# Interface mutations in a minibinder against an Oscillospiraceae phage tail protein

## The starting interface

The starting design was an 89-residue helical minibinder that lay with its first and third helices against a phage tail protein from Oscillospiraceae. Every structure and effect described here was computed, and none rests on a binding measurement.

Target sequence, possibly one domain of the protein: MVSITVGGKEYPLALTVQAFSDISDLCPGKDFDRINEINQLPTGDLAKVSIKILAALSNGAEEQRAFSDPAYEKQPLNTKELLNMPVKEYLSLCQGGILAIIAKAMGGETVEVEPAKKKEKAAK

Starting binder sequence: SEEEEAEEEIERLRRLLRRLRRQARRKRRLLRRAQGKKSEVPEEEDTEEDEEEIKRLKRDPWEDQAKRIAYYSTQGQIPQVENQIKALQ

Modelled complex:
């Protein structure tokens, strides 16, 4: 299972047909094969696109869970919360970049991600 | 001491950097082999596992794209780790 932790809460991520469509719409030419080019965006634009990608993947996982379990109440990642994070905190969250997360969601090879926050390492 | 802790962190980061570089080279080699290109580093030989991976990449565009995305992600991490090491020196 692919997930991301935000504010101490774990959010499952899934590359569903809906998520794939939403993410493709964010790619140059609406072409998912060009997803690697988002790293050419200015840093602020990359952050906004990355948040939308995370939200799409989280919504995908939540919709799958809700479809399989009628009693489940969806709790998708809140894009407003991410947009209001201090930039330093957000960059720590996306260690390895959004492409690592997408690669994992596609079911590909595990991508090693190094935590950006030094607070955890300084405590050792 | 703080100097010992910084030195340990630098060594940890150097180990991570070596792993990232190896992963990037392997991913690049497999992607190139799947496209029919020769290896740029003659000393590296494909294992049987690598050959099976190459076959998957040739026949499955989704797997090929996922590997490409993973490669670019690994490449992007390398300068980040290099900068972290510089900041501790």
């Amino acid at each position: 299972m692919v997930s991301i932790t935000v504010g101490g809460k774990e959010y499952p991520l899934a590359l569903t047909v809906q998520a794939f469509s939403d993410i493709s719409d964010l790619c140059p030419g609406k072409d998912f094969d060009r997803i690697n080019e988002i790293n050419q965006l200015p840093t602020g634009d990359l952050a906004k696109v990355s948040i939308k990608i995370l939200a799409a993947l989280s919504n995908g996982a939540e919709e799958q869970r809700a479809f399989s379990d009628p009693a489940y109440e969806k709790q998708p990642l809140n894009t407003k919360e991410l947009l209001n994070m201090p930039v330093k905190e957000y960059l720590s969250l996306c260690q390895g970049g959004i492409l690592a997360i997408i690669a994992k969601a596609m079911g590909g090879e595990t991508v090693e991600v190094e935590p950006a926050k030094k607070k955890e390492k300084a405590a050792k | 001491s703080e100097e010992e802790e910084a030195e340990e962190e630098i060594e940890r980061l150097r180990r991570l950097l070596r792993r990232l570089r190896r992963q990037a080279r392997r991913k690049r080699r497999l992607l190139r082999r799947a496209q029919g290109k020769k290896s740029e580093v003659p000393e590296e030989e494909d294992t049987e596992e690598d050959e099976e991976e190459i076959k998957r990449l040739k026949r499955d565009p989704w797997e090929d794209q996922a590997k490409r995305i993973a490669y670019y992600s690994t490449q992007g991490q390398i300068p980040q780790v290099e900068n972290q090491i510089k900041a501790l020196q």

Binder helix 3 covered a largely hydrophobic patch. Its W62 rested on target L15, F20 and M106, and its I69 sat among target F32, I35, L99, A103 and M106. Further along, binder Y72 met target N36, and S73 lay against target L99 and A100. Helix 1 faced an acidic loop near the target's C-terminus, where binder R12, R19 and R26 formed salt bridges with target E114, E112 and E109, respectively.

Each mutant was made from, and compared with, the best design up to that point, called the parent. Residues belong to the binder unless identified as the target's.

## Helix 3 and the hydrophobic patch

A66->R replaced a small side chain that touched target M106. The mutation was predicted to strengthen binding and was kept. The binder shifted, and R66 lay along target A103, M106 and G107. Arginine has a long aliphatic stem beneath its charged tip, which probably covered surface that alanine could not reach.

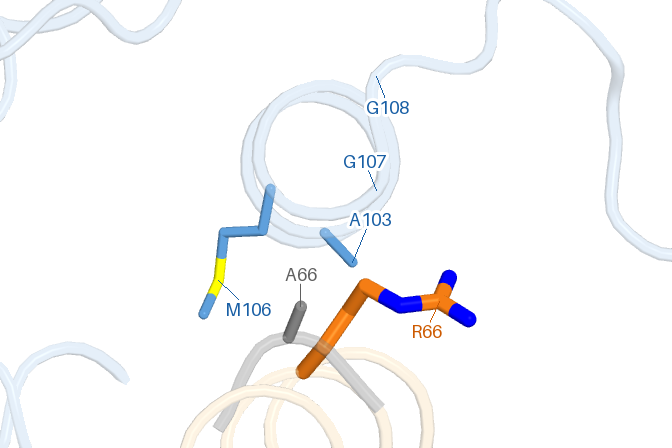
A66->R beside target A103, M106, G107 and G108, with the old side chain in gray, the new one in orange and target residues in blue. Only one of the repeated predictions is pictured each time, with dashes for its possible hydrogen bonds; the discussion ignores those that don't recur across predictions.

Y72->P exchanged the ring resting on target N36 for proline. By the model, this mutant was far less likely to bind, and it could not be placed reliably on the target. Proline lacks the amide hydrogen needed for helical hydrogen bonding, so it may have distorted helix 3 as well as removing the ring's contact.

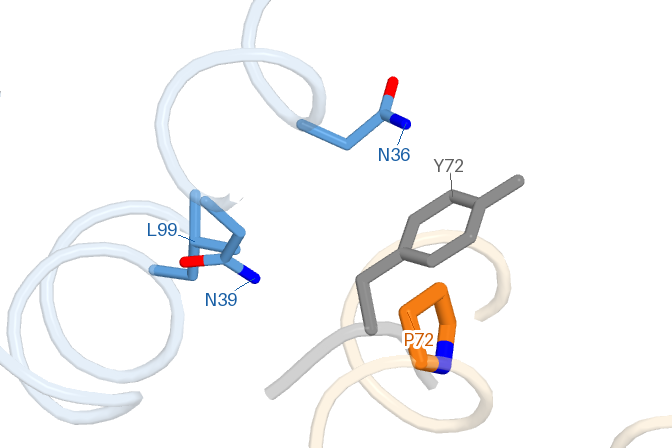
Y72->P overlaid on the parent's pose, near target N36, N39 and L99.

I69->M + A70->V + S73->A + G76->D altered the middle of helix 3. I69 sat in the hydrophobic patch, A70 grazed target A103, S73 touched target L99 and A100 and hydrogen-bonded to the target G96 backbone, and G76 had no stable partner. The combination was predicted to strengthen binding and became the parent.

In a shifted pose, M69 kept the isoleucine's contacts and added target I102. V70 met target G108, A73 stayed on target L99 and A100, and D76 hydrogen-bonded to target N39. Elsewhere, L20 gained target V111 and R66 traded target A103 for G108, while W62 and Q65 lost hydrogen bonds to the target backbone. Flexible methionine may have fitted the patch better than branched isoleucine, but no mutation could be credited alone.

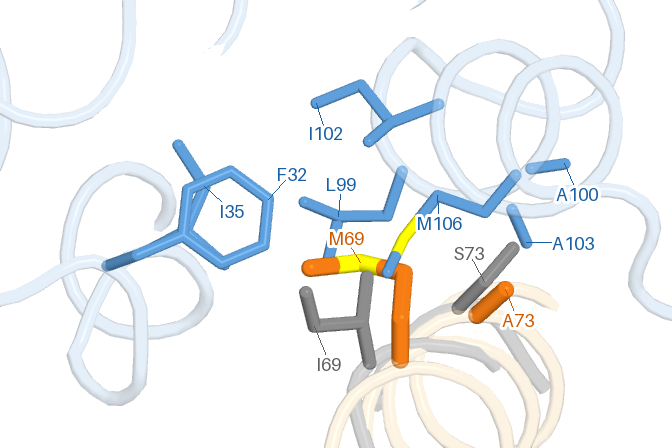
I69->M and S73->A among target F32, I35, L99, A100, I102, A103 and M106, with the old binder overlaid on the new pose.

Y72->E placed an acid where tyrosine touched target N36 and, in this parent, hydrogen-bonded to the target D33 backbone. It was predicted to weaken binding greatly, and no dependable complex emerged. Glutamate offered none of the ring's broad surface, and its charge may have been unfavorable near target D33.

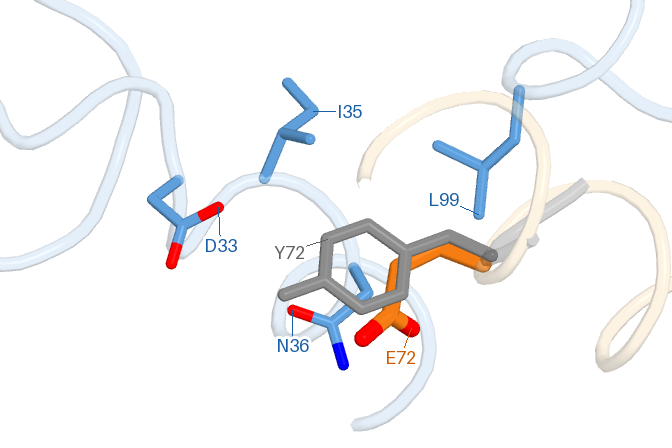
Y72->E overlaid on the parent's pose, near target D33, I35, N36 and L99.

Y72->Q put a neutral amide at the same site beside target D33 and N36. The model rated this mutant less likely to bind. Q72 touched target N36 and L99 without the backbone hydrogen bond, and the binder moved. R66 gained contacts, but L20 lost target V111, Q65 lost target D33 and M69 lost target A103. The tyrosine ring therefore seemed to help seat the binder as a whole.

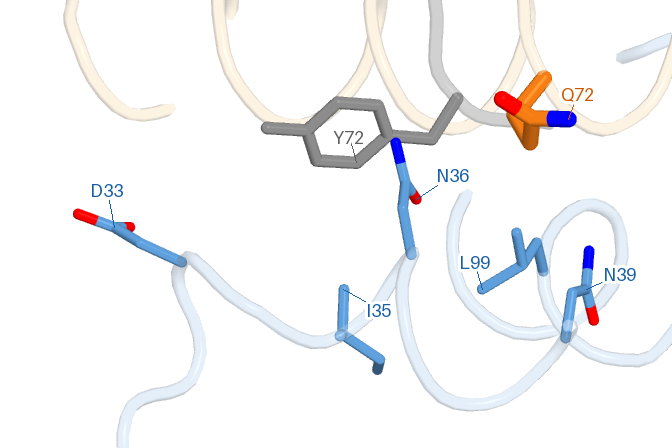
Y72->Q with target D33, I35, N36, N39 and L99.

Q65->M + V70->P + Y72->F + V81->R spanned helix 3. Q65 had touched target F32 and M106 and hydrogen-bonded to target D33, V70 had met target G108, Y72 had engaged target D33 and N36, and V81 had only brushed target V113. Predicted binding was far weaker, with no well-defined pose. A mid-helix proline was a plausible cause, although its effect was not isolated.

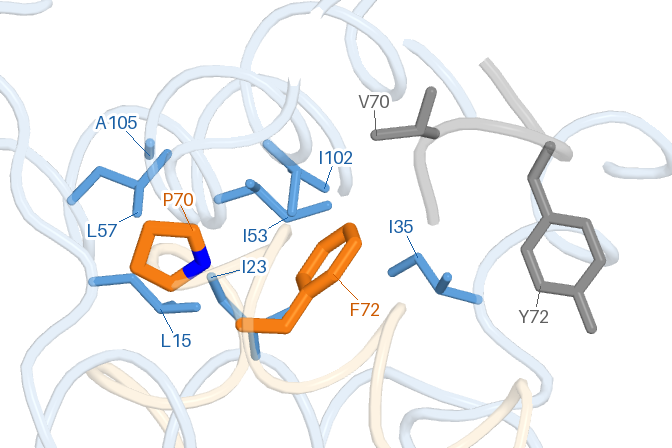
Y72->F and V70->P overlaid on the parent's pose, with target residues including L15, I35 and I102.

## Helix 1 and the edges of the patch

E9->H + R12->Y + R19->M + D76->L replaced charged residues on both contacting helices. E9 grazed target K117, R12 no longer had a lasting contact, R19 lay on target V111, and D76 hydrogen-bonded to target N39. The mutant was much less likely to bind, by the model, and its placement was uncertain. Leucine could not keep the bond to target N39, but the helix 1 changes may also have contributed.

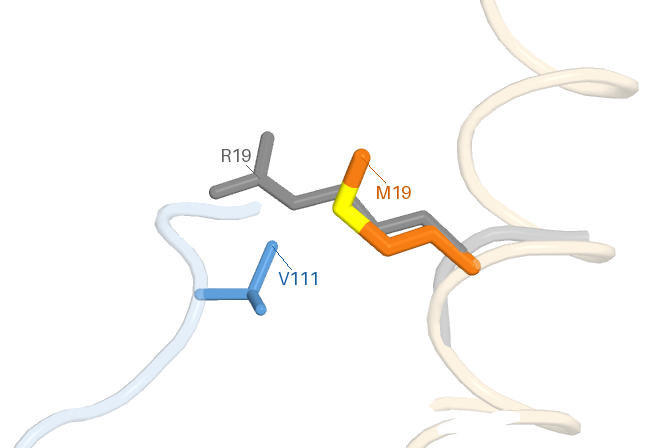
R19->M overlaid on the parent's pose, beside target V111.

L20->Y + R68->H + A73->S + Q84->Y changed residues that contacted, in turn, target V111, D33 (through a salt bridge), the L99 and A100 pair, and P115. The set was predicted to weaken binding sharply and gave no trustworthy pose. Mostly neutral histidine would be a poor salt-bridge partner, and the tyrosines may have crowded the target loop, but these effects could not be separated.

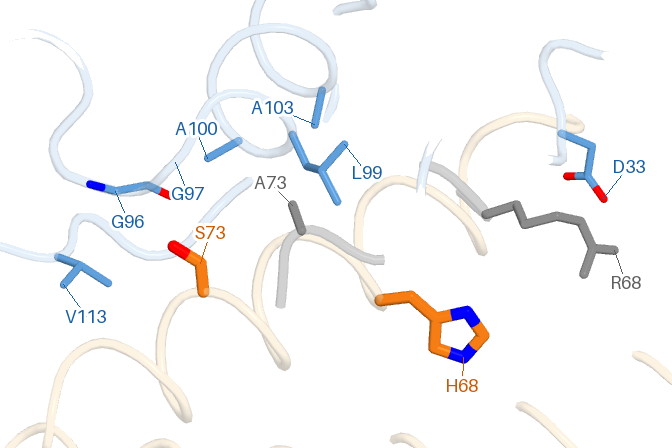
A73->S and R68->H overlaid on the parent's pose, with target residues including D33, L99 and A100.

Q65->H altered the glutamine that lay on target F32 and M106 and hydrogen-bonded to target D33. It was predicted to weaken binding. H65 preserved the hydrogen bond but lost both packing contacts, suggesting that the site suited a flexible side chain able to cover the nonpolar residues while reaching the acid.

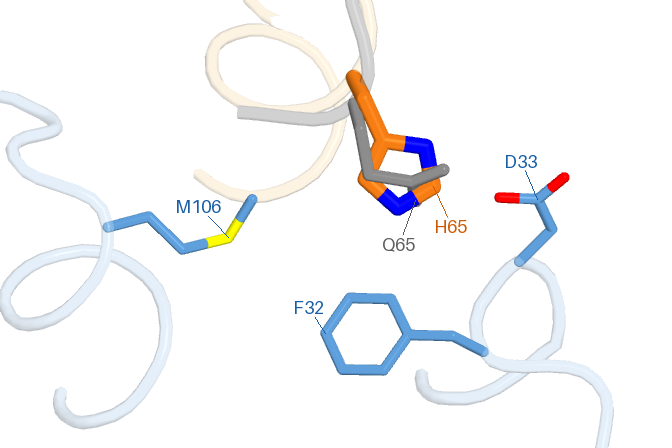
Q65->H with target F32, D33 and M106.

Q65->L + R66->A + V70->A + Y72->F changed that glutamine again, together with R66 on target M106 through G108, V70 on target G108, and Y72 beside target D33 and N36. By the model, binding became far less likely. L65 touched target F20, F32 and M106, and F72 retained target N36, but neither hydrogen-bonded to target D33. Both alanines scarcely reached the target. Leucine's added nonpolar contact apparently could not offset the combined losses.

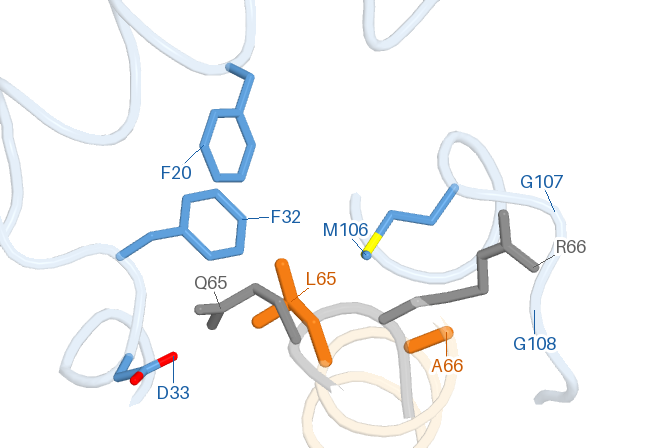
Q65->L and R66->A with target F20, F32, D33, M106, G107 and G108.

L13->E + W62->D introduced acids at L13, which had no steady partner on the target, and at W62, which covered target L15, F20 and M106. The pair was predicted to weaken binding severely, leaving no reliable arrangement. A small charged residue was probably a poor substitute for tryptophan on this nonpolar surface, though E13 might also have disturbed the binder's own fold.

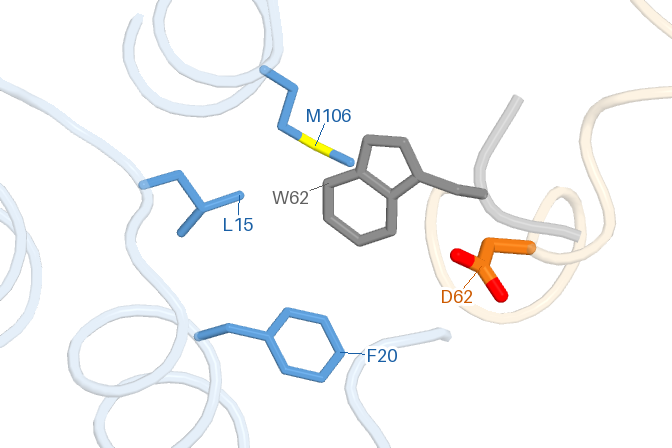
W62->D overlaid on the parent's pose, against target L15, F20 and M106.

In E9->Q + L16->I + Y72->Q + D76->E, the old residues had brushed target K117, rested on target V113, engaged target D33 and N36, and hydrogen-bonded to target N39, respectively. The model found the mutant far less likely to bind and did not settle on a pose. Y72->Q alone had caused a smaller setback in this parent, so the other mutations, although chemically conservative, probably added to the cost.

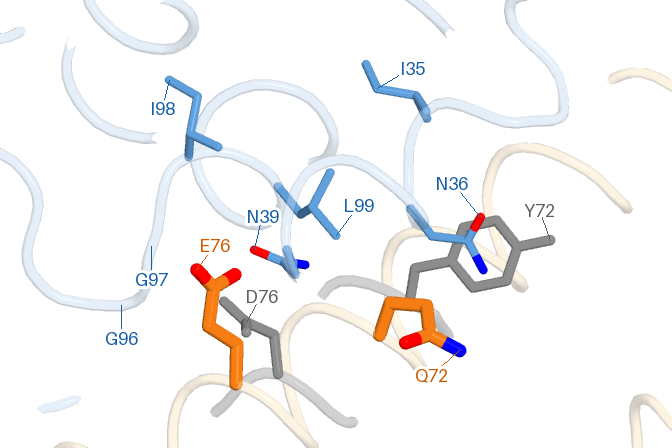
D76->E and Y72->Q with target residues including I35, N36, N39 and L99.

R19->F + Q80->M put hydrophobic residues where R19 touched target V111 and Q80 touched target G96. Binding was predicted to be much weaker, and no credible complex was obtained. The parent's contacts did not explain a loss of this size.

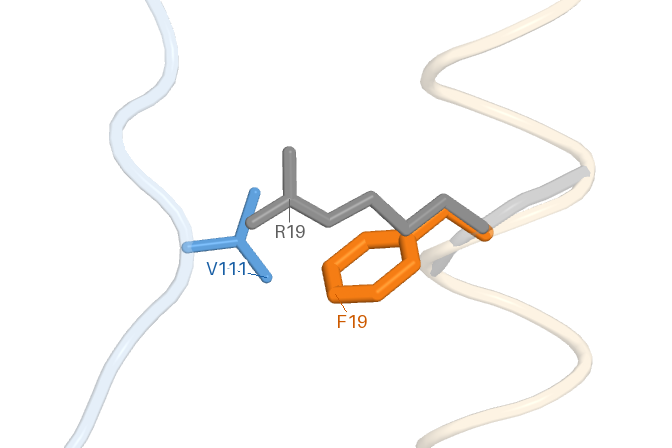
R19->F overlaid on the parent's pose, beside target V111.

Q23->R + V41->D changed a helix 1 residue that only skimmed target V111 and a loop residue with no persistent target contact. The mutant was more likely to bind, by the model, and both mutations were carried forward. R23 lay against target V111 and hydrogen-bonded to the target E109 backbone, while E9 gained target A116. D41 remained unengaged, so arginine's longer reach was the likelier explanation, although it was not tested alone.

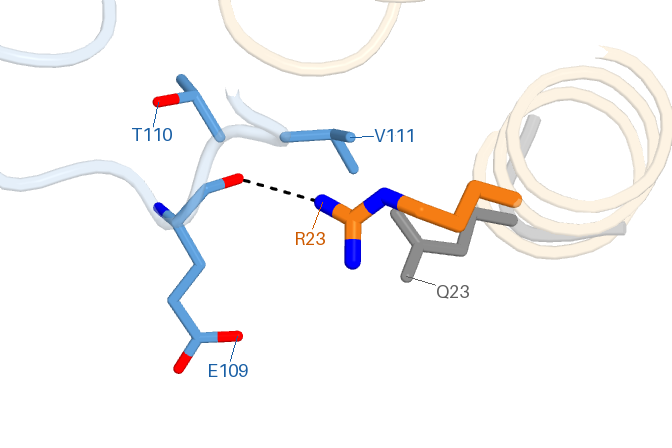
Q23->R with target E109, T110 and V111.

## The helix 3 face and its surroundings

R66->A + M69->I + A73->S + D76->G restored starting residues where R66 had covered target M106 through G108, M69 had filled the patch, A73 had met target L99 and A100, and D76 had contacted target N39 and L99. The reversion was predicted to weaken binding greatly and produced no convincing pose. This supported the joint value of the earlier helix 3 changes without ranking them.

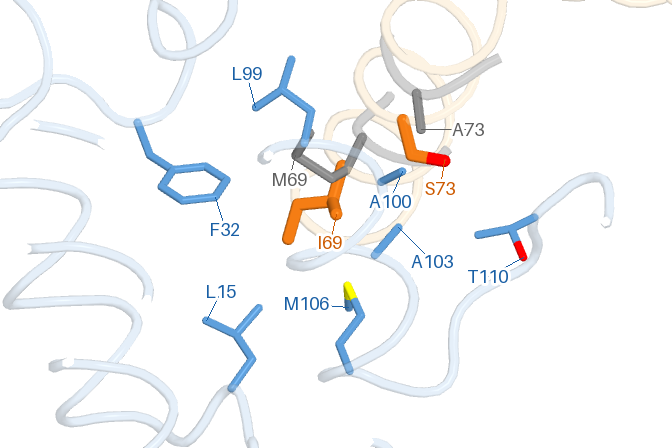
M69->I and A73->S with target residues including F32, L99, A100, A103 and M106.

A73->I enlarged the side chain facing target L99 and A100. By the model, this single mutation made binding far less likely, and the binder's position became uncertain. Binder and target probably approached too closely here to admit a bulky, branched residue, even a hydrophobic one.

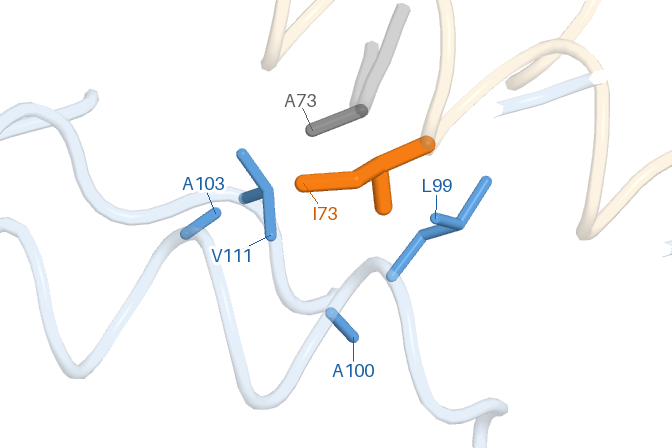
A73->I with target L99, A100, A103 and V111.

Y72->Q was tried in the current parent, where tyrosine still touched target N36 and hydrogen-bonded to the target D33 backbone. Here it was predicted to weaken binding by a wide margin. Q72 again met target N36 and L99, and the pose again shifted. R23 and K27 formed salt bridges with target E112 and E109, and L16 reached target E114, but E9 lost target A116 and K117, and L20 lost target V111. The new salt bridges apparently did not compensate for the missing ring and altered seating.

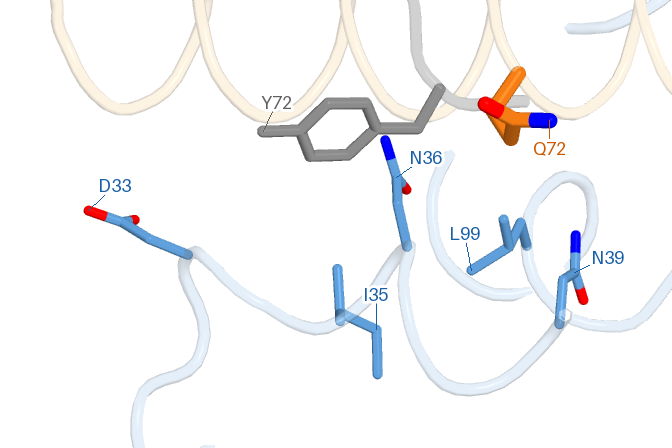
Y72->Q beside target D33, I35, N36, N39 and L99.

Q65->R + Q80->Y replaced one glutamine that contacted target F32, D33 and M106 and another that touched target G96. The pair was predicted to strengthen binding and was retained. R65 kept the packing on target F32 and M106 and formed a salt bridge with target D33, while Y80 spread across target Q95, G96 and V113. Meanwhile, R68 and Y72 lost their bonds to target D33, and D76 left target L99. The new charge pair, the broader aromatic contact or both presumably outweighed those losses.

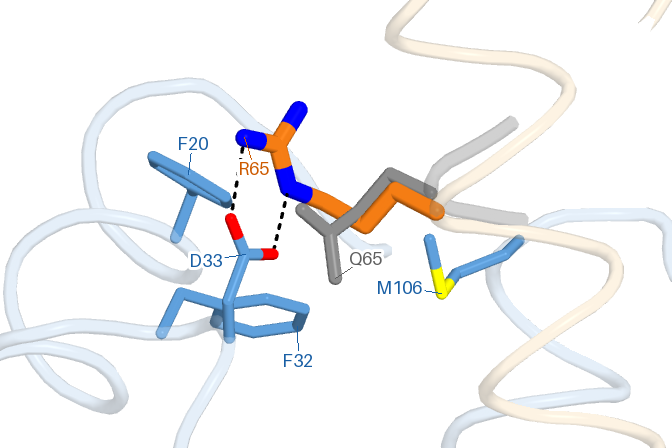
Q65->R with target F20, F32, D33 and M106.

S39->D + N83->A changed a loop residue and a helix 3 residue, neither in regular contact with the target. Predicted binding was essentially unchanged, and the parent was kept. The new residues also stayed clear of the target, which probably explained the lack of effect.

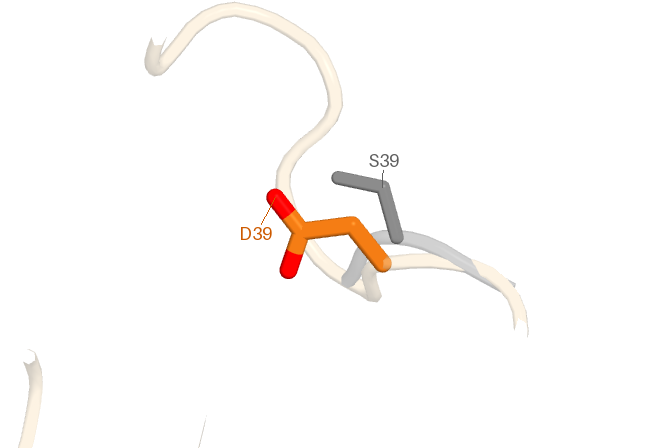
S39->D, with no target residue near enough to be drawn.

## The whole interface

The best design carried Q23->R + V41->D + Q65->R + A66->R + I69->M + A70->V + S73->A + G76->D + Q80->Y. By the model, it was far more likely to bind than the starting design, and its interface was predicted with confidence.

Final binder sequence: SEEEEAEEEIERLRRLLRRLRRRARRKRRLLRRAQGKKSEDPEEEDTEEDEEEIKRLKRDPWEDRRKRMVYYATQDQIPYVENQIKALQ

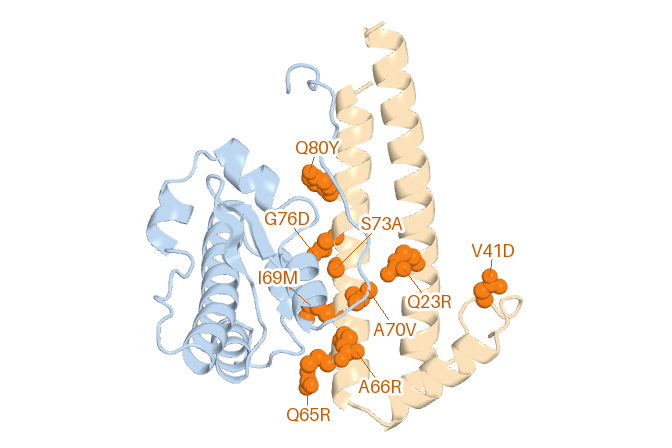
The final complex, with the target in pale blue, the binder in pale orange and side chains that differ from the start as orange spheres.

The predictions favored an unbroken helix 3 with side chains sized to the hydrophobic patch. That meant a large aromatic at binder position 62 over target L15, F20 and M106, a flexible hydrophobic residue at 69 reaching target I102, and a small residue at 73 against target L99 and A100. Tyrosine at 72 outperformed each single replacement tried. Its ring probably mattered more than its hydrogen bond, which the best design lacked.

Around the patch, the predictions favored long side chains that combined packing with a polar contact: arginine at 65 across target F32, M106 and D33, at 66 along target M106 and G108, and at 23 beside target E109 and V111. V70 on target G108, D76 at target N39 and Y80 over target Q95, G96 and V113 extended the interface, while L16, R19 and L20 held the target loop at V111 and V113. Among the retained mutations, only A66->R was tested alone.

The changes to avoid, by these predictions, were proline in helix 3, bulk at 73, loss of the ring at 72 and histidine at 65. Combined mutants also argued, less directly, against an acid at 62 and against nonpolar replacements at 19, 65 and 76.